A glycine wedged between two acidic residues marks the site on thiol peroxidase addressed here by an antibody Fv. It lies in a loop, beside a stretch of strand that offers small nonpolar side chains and another carboxylate. None of these binders has been made or tested, so all structures and binding effects are predictions.

Target sequence: MTNVTFKGSPVTLRGAEVNEGDLAPDFSVLANDLSEVKMSDFEGKVRLISVVPSIDTGTCDKQTRRFNEEAAELDNVQILTISNDLPFAQKRWCAAAGIDNIQVVSDHRDLSFGESYGVVIDELRLLARSVFVIDSEGVVAYKQIVPEVSEHPDYEAALKHAKSLI

Starting Fv: VH: EVQLVESGGGLVQPGGSLRLSCAASGFTFSSYAMNWVRQAPGKGLEWVSWIYKTGDIIYYADSVKGRFTISRDNAKNSLSLQMNSLRDEDTAVYYCARGEKMGQQLPMDVWGQGTTVTVSS VL: DIQMTQSPSSVSASVGDRVTITCRASQGISNRLAWYQQKPGKAPKFLIYAASTLQSGVPSRFSGSGSGTDFTLTISSLQPEDFATYYCLQVESRPLTFGGGTKVEIK

Computed backbone of the complex, before any changes:
Amino acid sequence: MTNVTFKGSPVTLRGAEVNEGDLAPDFSVLANDLSEVKMSDFEGKVRLISVVPSIDTGTCDKQTRRFNEEAAELDNVQILTISNDLPFAQKRWCAAAGIDNIQVVSDHRDLSFGESYGVVIDELRLLARSVFVIDSEGVVAYKQIVPEVSEHPDYEAALKHAKSLI
Amino acid sequence: EVQLVESGGGLVQPGGSLRLSCAASGFTFSSYAMNWVRQAPGKGLEWVSWIYKTGDIIYYADSVKGRFTISRDNAKNSLSLQMNSLRDEDTAVYYCARGEKMGQQLPMDVWGQGTTVTVSS
Amino acid sequence: DIQMTQSPSSVSASVGDRVTITCRASQGISNRLAWYQQKPGKAPKFLIYAASTLQSGVPSRFSGSGSGTDFTLTISSLQPEDFATYYCLQVESRPLTFGGGTKVEIK
């Protein structure tokens, strides 16, 4: 059972539990142009999945910029940022922030990712802040669900795991 | 070819300890998760433990948790099982088994011939 | 934990017979089920993964079926080398659990 708070208030996570060592569930999310993006599209790559409640928070800006810079130096690592923001809002944000090395995708329509990874905040229909690293064979190698949604994830641990797997 | 060879079995008294080893050859050991599986005399197979390819993710069966420690040395292509506080019910043939590259969906495609542990007072 | 109930515990059969072995999982495991063959004094031999996919080198008389909770291994025409004990294994969740085994004996 994962205890998560948002601004100090308890929230309820909904969805299936994913543990380190498990085969990562597939999902279907939307790119900025509304095309479908699936986990299986990245078969053979190490995948770093950065999950944020919304792209319009200051924490998301710092998190996304850090991963965007690191992505340029990581061959064979696919970095995704997933939130429930509409693809249109994500596109506008990416353009304004100069994000060009990572892919930002939306789980707003179906909650396919959030339900499969157990990170839907039931009360808000937002995704809990979390990071998952999935090895090239589809195994979950690292998982962090941030206990307080407004706090930063452990960037260094996530990047270290992703780098060790290439 | 692909080969797993267990060693370190023997006779031990209850409460004693043994360390099992498994030597791997013929494949890139550091690319595979590894398992220990045991079989008591006249009984079925029981999964004992699993270790991820980097060695940092580990799971145990409840029957051995707290008493057994799985480890691997990827530089030496070896898997180990440290068994402490041994009990009569730990008497079994112990197999090391290679996990499939596709994570846990296809565990245990290659097995060693096993090493026998007998716990007897 | 997921319990695997395998039946029958033994079966007597003649060469040429069709043999059917079943495994039932205590909860849904999708297709995450493997089958193994073990002869006396030998390590288990990997036969089938993903419930129905034959490992390379396994004779086509072996087949697997099922999804969810109910699974079947079938030997369509039993051969002398098929007298062995067969185990299913669920790989959906840890701890990984084997069925109790089915001994296939010559009649």

Binder residues carry the prefix H: (heavy chain) or L: (light chain), and target residues have none. Numbering runs sequentially along each chain. Each variant is compared with the parent sequence, the best design up to that point.

## Variant 1: H:Q105V and L:R94L

The pair H:Q105V and L:R94L is predicted to bind far more loosely than the parent sequence. In the parent, L:Arg94 of CDR-L3 hydrogen-bonds to the Gly21 backbone and forms a salt bridge with Asp22, while H:Gln105 of CDR-H3 only grazes Leu23. The variant cannot be placed reliably on the target. Leucine can make neither of the arginine's polar contacts, a plausible cause, although the two replacements are not separated here.

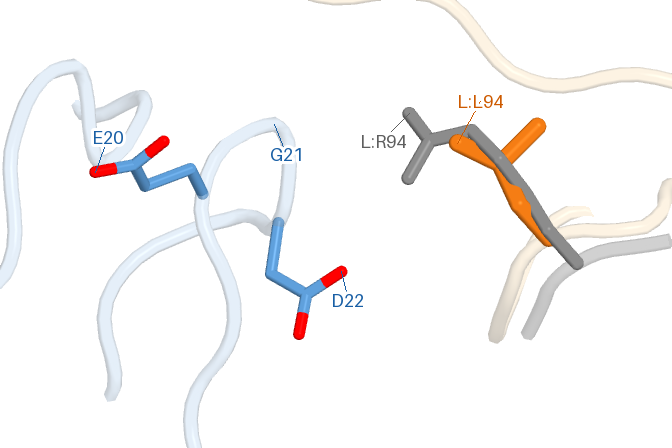
L:R94L is superposed near Glu20, Gly21 and Asp22, with the old side chain gray, the new one orange and target residues blue. Only one of the repeated predictions is pictured each time, with dashes for its possible hydrogen bonds; the text follows the consensus of the predictions, so the two can differ.

## Variant 2: H:I57Y

H:I57Y makes predicted binding much weaker. H:Ile57, in CDR-H2, rests against Glu20 and Ala141, spanning the target's loop and strand. With tyrosine, no dependable binding mode emerges. A long, flat phenol may fit poorly where a compact, β-branched side chain sits.

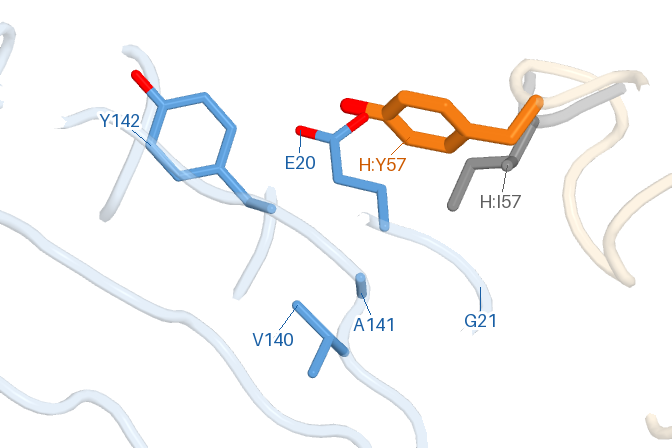
H:I57Y is superposed beside Glu20, Gly21, Val140, Ala141 and Tyr142.

## Variant 3: H:I57F and H:M102L

Our model suggests that H:I57F with H:M102L severely hinders recognition of the target. Phenylalanine puts a ring where isoleucine meets Glu20 and Ala141, and leucine replaces a CDR-H3 methionine that only skims Leu23 and Glu137. The resulting complex is ill defined. Position 57 has more contact to lose, but either replacement could contribute.

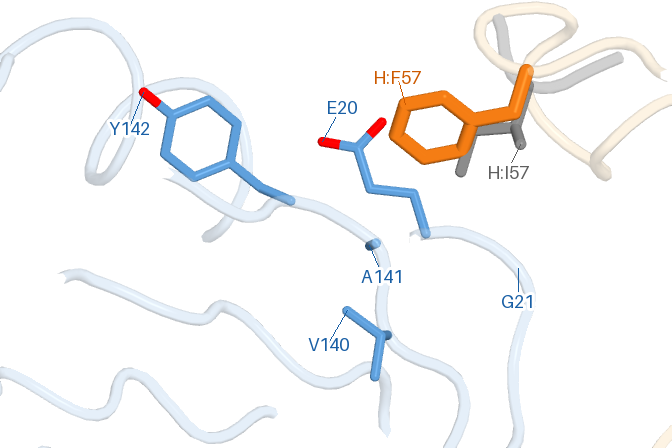
H:I57F is overlaid near Glu20, Gly21, Val140, Ala141 and Tyr142.

## Variant 4: H:I57L

H:I57L is flagged in the prediction as probably far looser than the parent sequence. Leucine matches isoleucine in size and nonpolar character, yet the packing against Glu20 and Ala141 gives way to an uncertain placement. The two differ in where the chain branches, which suggests that shape close to the backbone matters here.

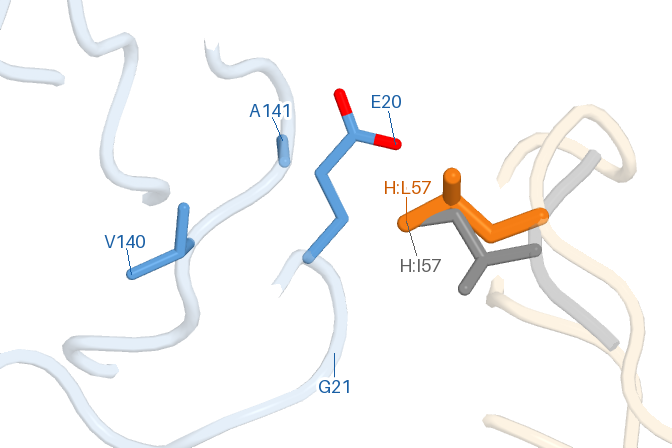
H:I57L is shown with Glu20, Gly21, Val140 and Ala141.

## Variant 5: L:R94S

L:R94S makes computed binding much weaker. Serine is polar, but it is uncharged and probably too short to reach the Gly21 backbone or Asp22 as arginine does. No convincing complex forms. Because this replacement stands alone, it indicates that the starting interface depends on L:Arg94.

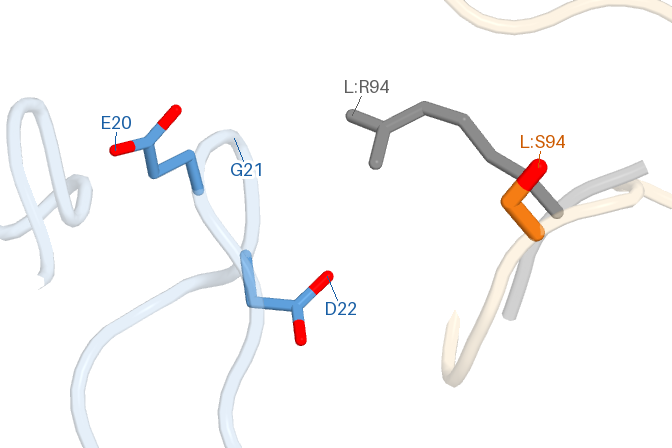
L:R94S is shown with Glu20, Gly21 and Asp22.

## Variant 6: H:Y52V and L:R94H

Our model suggests that H:Y52V with L:R94H greatly impairs recognition. H:Tyr52 of CDR-H2 does two jobs, hydrogen-bonding to Asp135 and lying against Val139 and Ala141. Valine has neither the hydroxyl nor the ring, and histidine at L:94 is shorter than arginine and mostly neutral. The variant has no settled orientation, possibly because two parts of the interface are disturbed together.

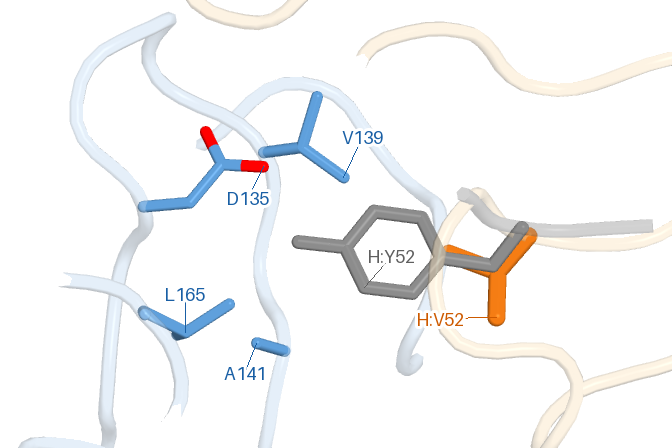
H:Y52V is superposed among Asp135, Val139, Ala141 and Leu165.

## Variant 7: H:E100K and H:G103L

The CDR-H3 pair H:E100K and H:G103L is expected to bind far more loosely than the parent sequence. H:Glu100 has no lasting contact with the target, and H:Gly103 merely brushes Glu137 and Val139. These sparse contacts do not explain the result, and the variant gives no trustworthy structure to inspect. Reversing a charge or removing a flexible glycine could alter the loop's shape.

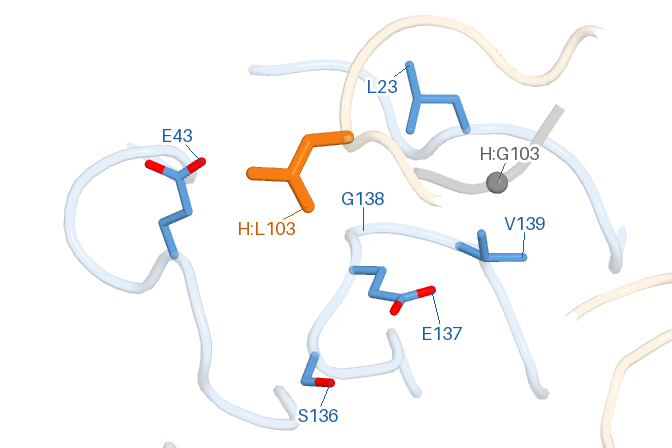
H:G103L is overlaid near Leu23, Glu43, Glu137 and Val139.

## Variant 8: H:I57F

H:I57F alone makes modelled binding much weaker. Without the isoleucine against Glu20 and Ala141, the Fv again finds no reliable position. Phenylalanine is therefore sufficient for a loss like that of variant 3, and the tyrosine result is unlikely to stem from the hydroxyl alone.

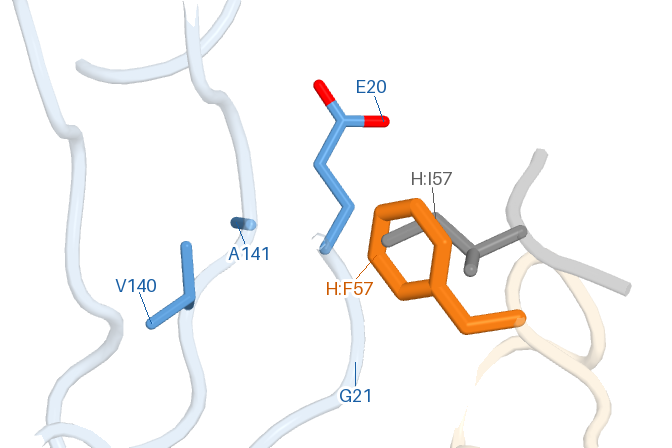
H:I57F appears beside Glu20, Gly21, Val140 and Ala141.

## Variant 9: H:W50H and H:K101E

Our model suggests that H:W50H with H:K101E strongly hinders recognition. H:Trp50 of CDR-H2 lies against Gly21, whose lack of a side chain lets a broad ring approach the backbone. H:Lys101 of CDR-H3 leans on Glu137. The variant's own contacts cannot be assigned. Histidine offers less surface than tryptophan, and glutamate would bring a negative charge toward Glu137, so either could be responsible.

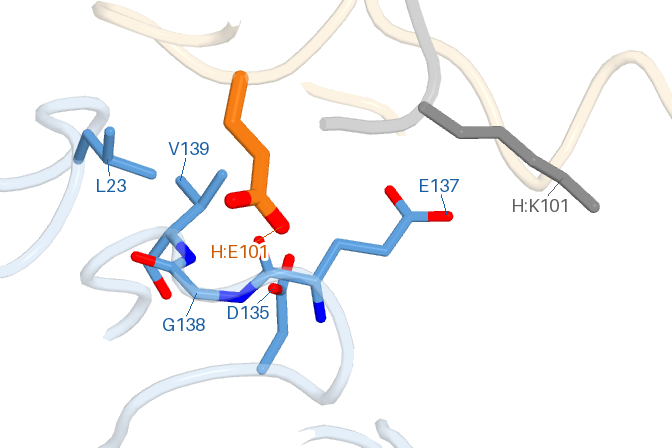
H:K101E is superposed near Leu23, Asp135, Glu137 and Val139.

## Variant 10: H:I57R

The prediction flags H:I57R as probably much looser than the parent sequence. Arginine could in principle pair with Glu20, which the isoleucine touches along with Ala141, but no credible complex results. A complementary charge apparently cannot replace the fit of the compact side chain.

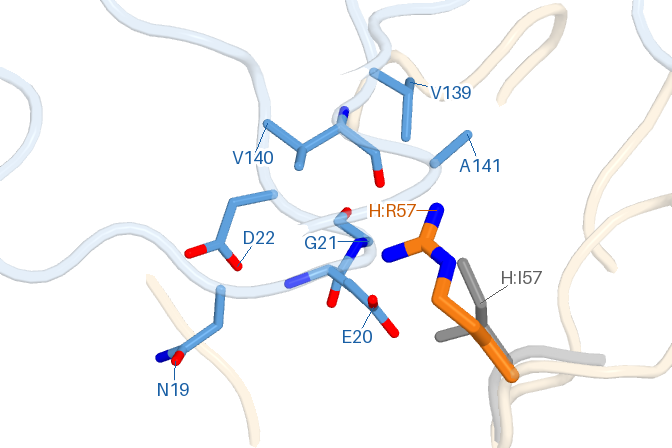
H:I57R is overlaid near Asn19, Glu20, Asp22, Val139 and Ala141.

## Variant 11: H:I57L and H:Q104R

Combining H:I57L with H:Q104R makes predicted binding far weaker. H:Gln104 of CDR-H3 lightly touches Gly21, Asp22 and Leu23, so an arginine there might reach a carboxylate. The binding mode is nevertheless unresolved, as with H:I57L alone. The arginine does not rescue that replacement, and its own effect remains unknown.

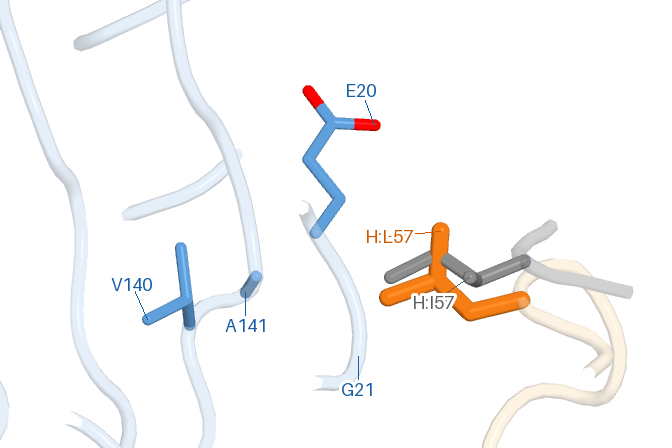
H:I57L appears next to Glu20, Gly21, Val140 and Ala141.

## Variant 12: H:I57M

Our model suggests that H:I57M sharply reduces recognition. Methionine is nonpolar and flexible enough to suit many pockets, yet it yields no dependable counterpart to the packing on Glu20 and Ala141. Like tyrosine, phenylalanine, leucine and arginine, it lacks a β-branch, which supports a requirement for isoleucine's shape.

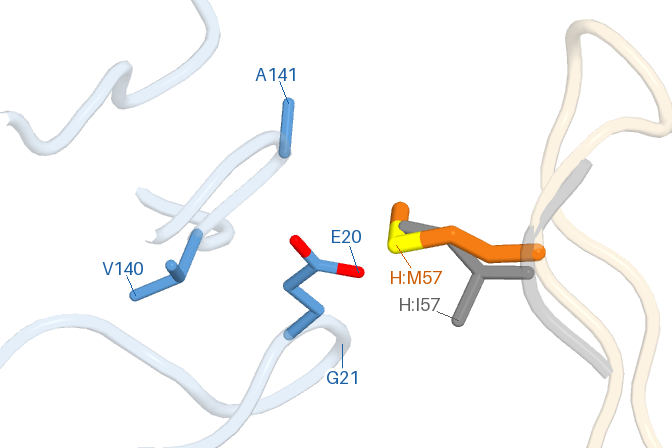
H:I57M is shown with Glu20, Gly21, Val140 and Ala141.

## Variant 13: H:Y52H

H:Y52H is computed to bind far more loosely than the parent sequence. Histidine is aromatic and can form hydrogen bonds, but the variant's placement is uncertain. The smaller, more polar ring probably cannot reach Asp135 while also covering Val139 and Ala141, as tyrosine does.

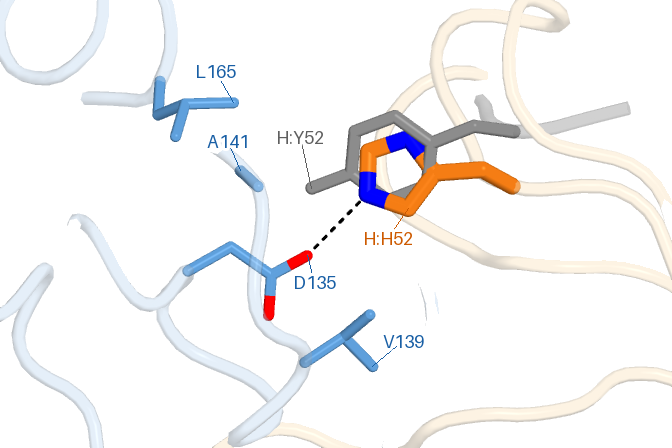
H:Y52H is shown among Asp135, Val139, Ala141 and Leu165.

## Variant 14: H:Y52L and L:R94K

H:Y52L with L:R94K makes expected binding much weaker. Leucine might cover Val139 and Ala141, but its side chain cannot hydrogen-bond to Asp135. Lysine keeps a positive charge for Asp22 but lacks the guanidinium group, which can engage several acceptors at once. No well-defined complex emerges, and the lysine's share of the loss is unknown. The starting design remains the parent sequence.

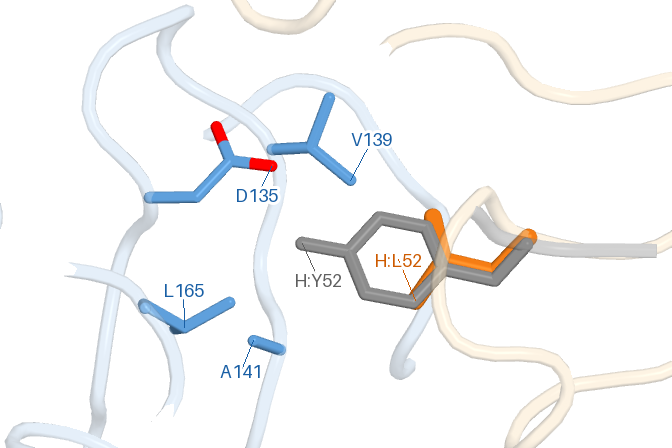
H:Y52L is superposed among Asp135, Val139, Ala141 and Leu165.

## Variant 15: H:G103L and L:E92Q

Our model suggests that H:G103L with L:E92Q enhances recognition of the target. Where glycine only brushed Glu137 and Val139, H:Leu103 packs against Glu43 and Glu137 and makes a backbone hydrogen bond to Glu137. Position L:92, in CDR-L3, has no persistent target contact before or after. Elsewhere, H:Tyr52 gains packing with Asp135 and Leu165, and H:Lys53 with Asp135, while L:Arg94 loses its salt bridge to Asp22.

Glutamate side chains have nonpolar stems on which leucine can rest, which may account for part of the gain. Neither replacement is isolated, however. The contrast with variant 7 shows that the outcome depends on what accompanies H:G103L. Both replacements enter the parent sequence.

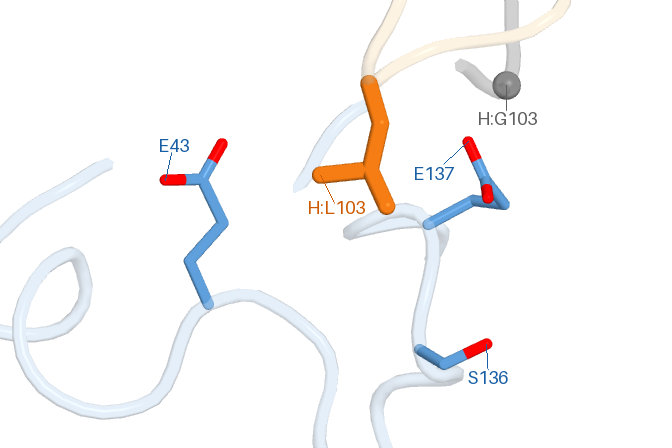
H:G103L is overlaid beside Glu43, Ser136 and Glu137.

## Variant 16: H:P107V

H:P107V is flagged in the prediction as probably far tighter than the parent sequence. Neither proline nor valine at this CDR-H3 position keeps contact with the target, but the Fv shifts on the site. H:Lys101 gains a hydrogen bond to the Glu137 backbone, H:Leu106 settles against Leu23, and L:Arg94 recovers its salt bridge with Asp22. In exchange, H:Met102 stops packing against Leu23 and Val139, and H:Tyr52 against Asp135.

The effect appears indirect. Proline restricts the backbone and lacks an amide hydrogen, so valine may let the loop present neighbouring residues more favorably. The replacement is carried forward.

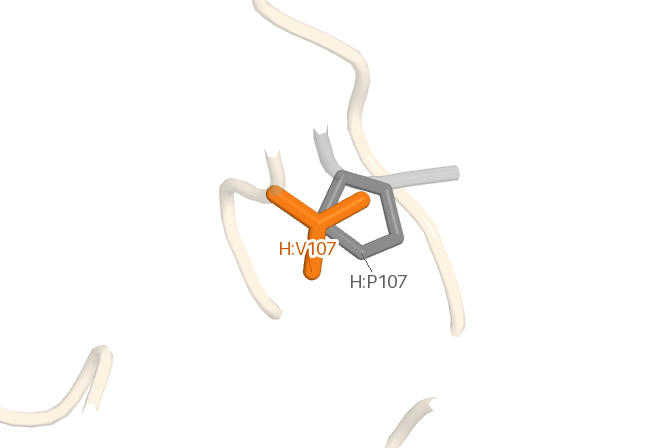
H:P107V is shown with no target residue close enough to be drawn.

## Variant 17: H:K53N and H:L106I

H:K53N with H:L106I makes predicted binding much weaker. H:Lys53 of CDR-H2 packs against Asp135 and forms a salt bridge with it, whereas the shorter, neutral asparagine hardly reaches that residue. H:Ile106 retains leucine's contact with Leu23. The lost charge pair is the likelier cause, though the replacements are not tried separately. Neither is kept.

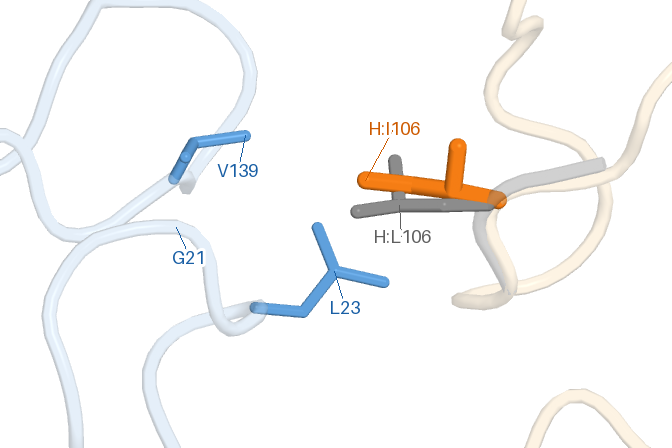
H:L106I is shown with Gly21, Leu23 and Val139.

## The resulting design and the target's preferences

Variant 16 is the best design overall. It carries H:G103L, H:P107V and L:E92Q, has a confidently modelled interface, and is predicted to bind far better than the starting Fv.

Final sequence: VH: EVQLVESGGGLVQPGGSLRLSCAASGFTFSSYAMNWVRQAPGKGLEWVSWIYKTGDIIYYADSVKGRFTISRDNAKNSLSLQMNSLRDEDTAVYYCARGEKMLQQLVMDVWGQGTTVTVSS VL: DIQMTQSPSSVSASVGDRVTITCRASQGISNRLAWYQQKPGKAPKFLIYAASTLQSGVPSRFSGSGSGTDFTLTISSLQPEDFATYYCLQVQSRPLTFGGGTKVEIK

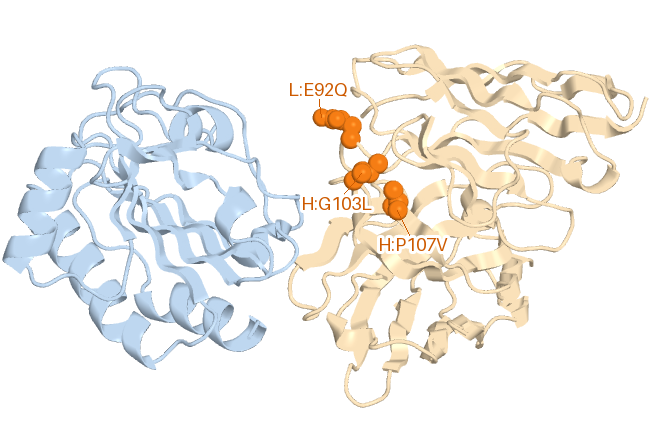
The whole final complex is shown with the target pale blue, the binder pale orange and side chains that differ from the start as orange spheres.

The predictions favor a binder that combines closely fitted packing with polar partners for this acidic site. Single replacements give the firmest evidence at three positions. H:57 favors isoleucine against Glu20 and Ala141, H:52 favors a tyrosine that bonds to Asp135 while covering Val139, Ala141 and Leu165, and L:94 favors an arginine that reaches the Gly21 backbone and Asp22.

Paired replacements give less direct support for a broad aromatic ring at H:50 over Gly21, and for lysines at H:53 and H:101, which in the final complex form salt bridges with Asp135 and Glu43, respectively. H:Tyr59 hydrogen-bonds to the Glu20 backbone and H:Asp56 to His161, though neither is varied. In CDR-H3, the predictions favor nonpolar contact with Leu23 from H:106, valine over proline at H:107, and leucine at H:103 when accompanied by L:Gln92.

The predictions disfavor reshaping H:Ile57, even to leucine, shortening H:Tyr52 or L:Arg94, and probably removing the lysines that face carboxylates. H:Glu100 remains close to the like-charged Glu137, but the only variant reversing that charge fares poorly, so charge matching alone is an unreliable guide. The predicted gains come from keeping the established contact residues and adjusting loop positions that initially contribute little contact.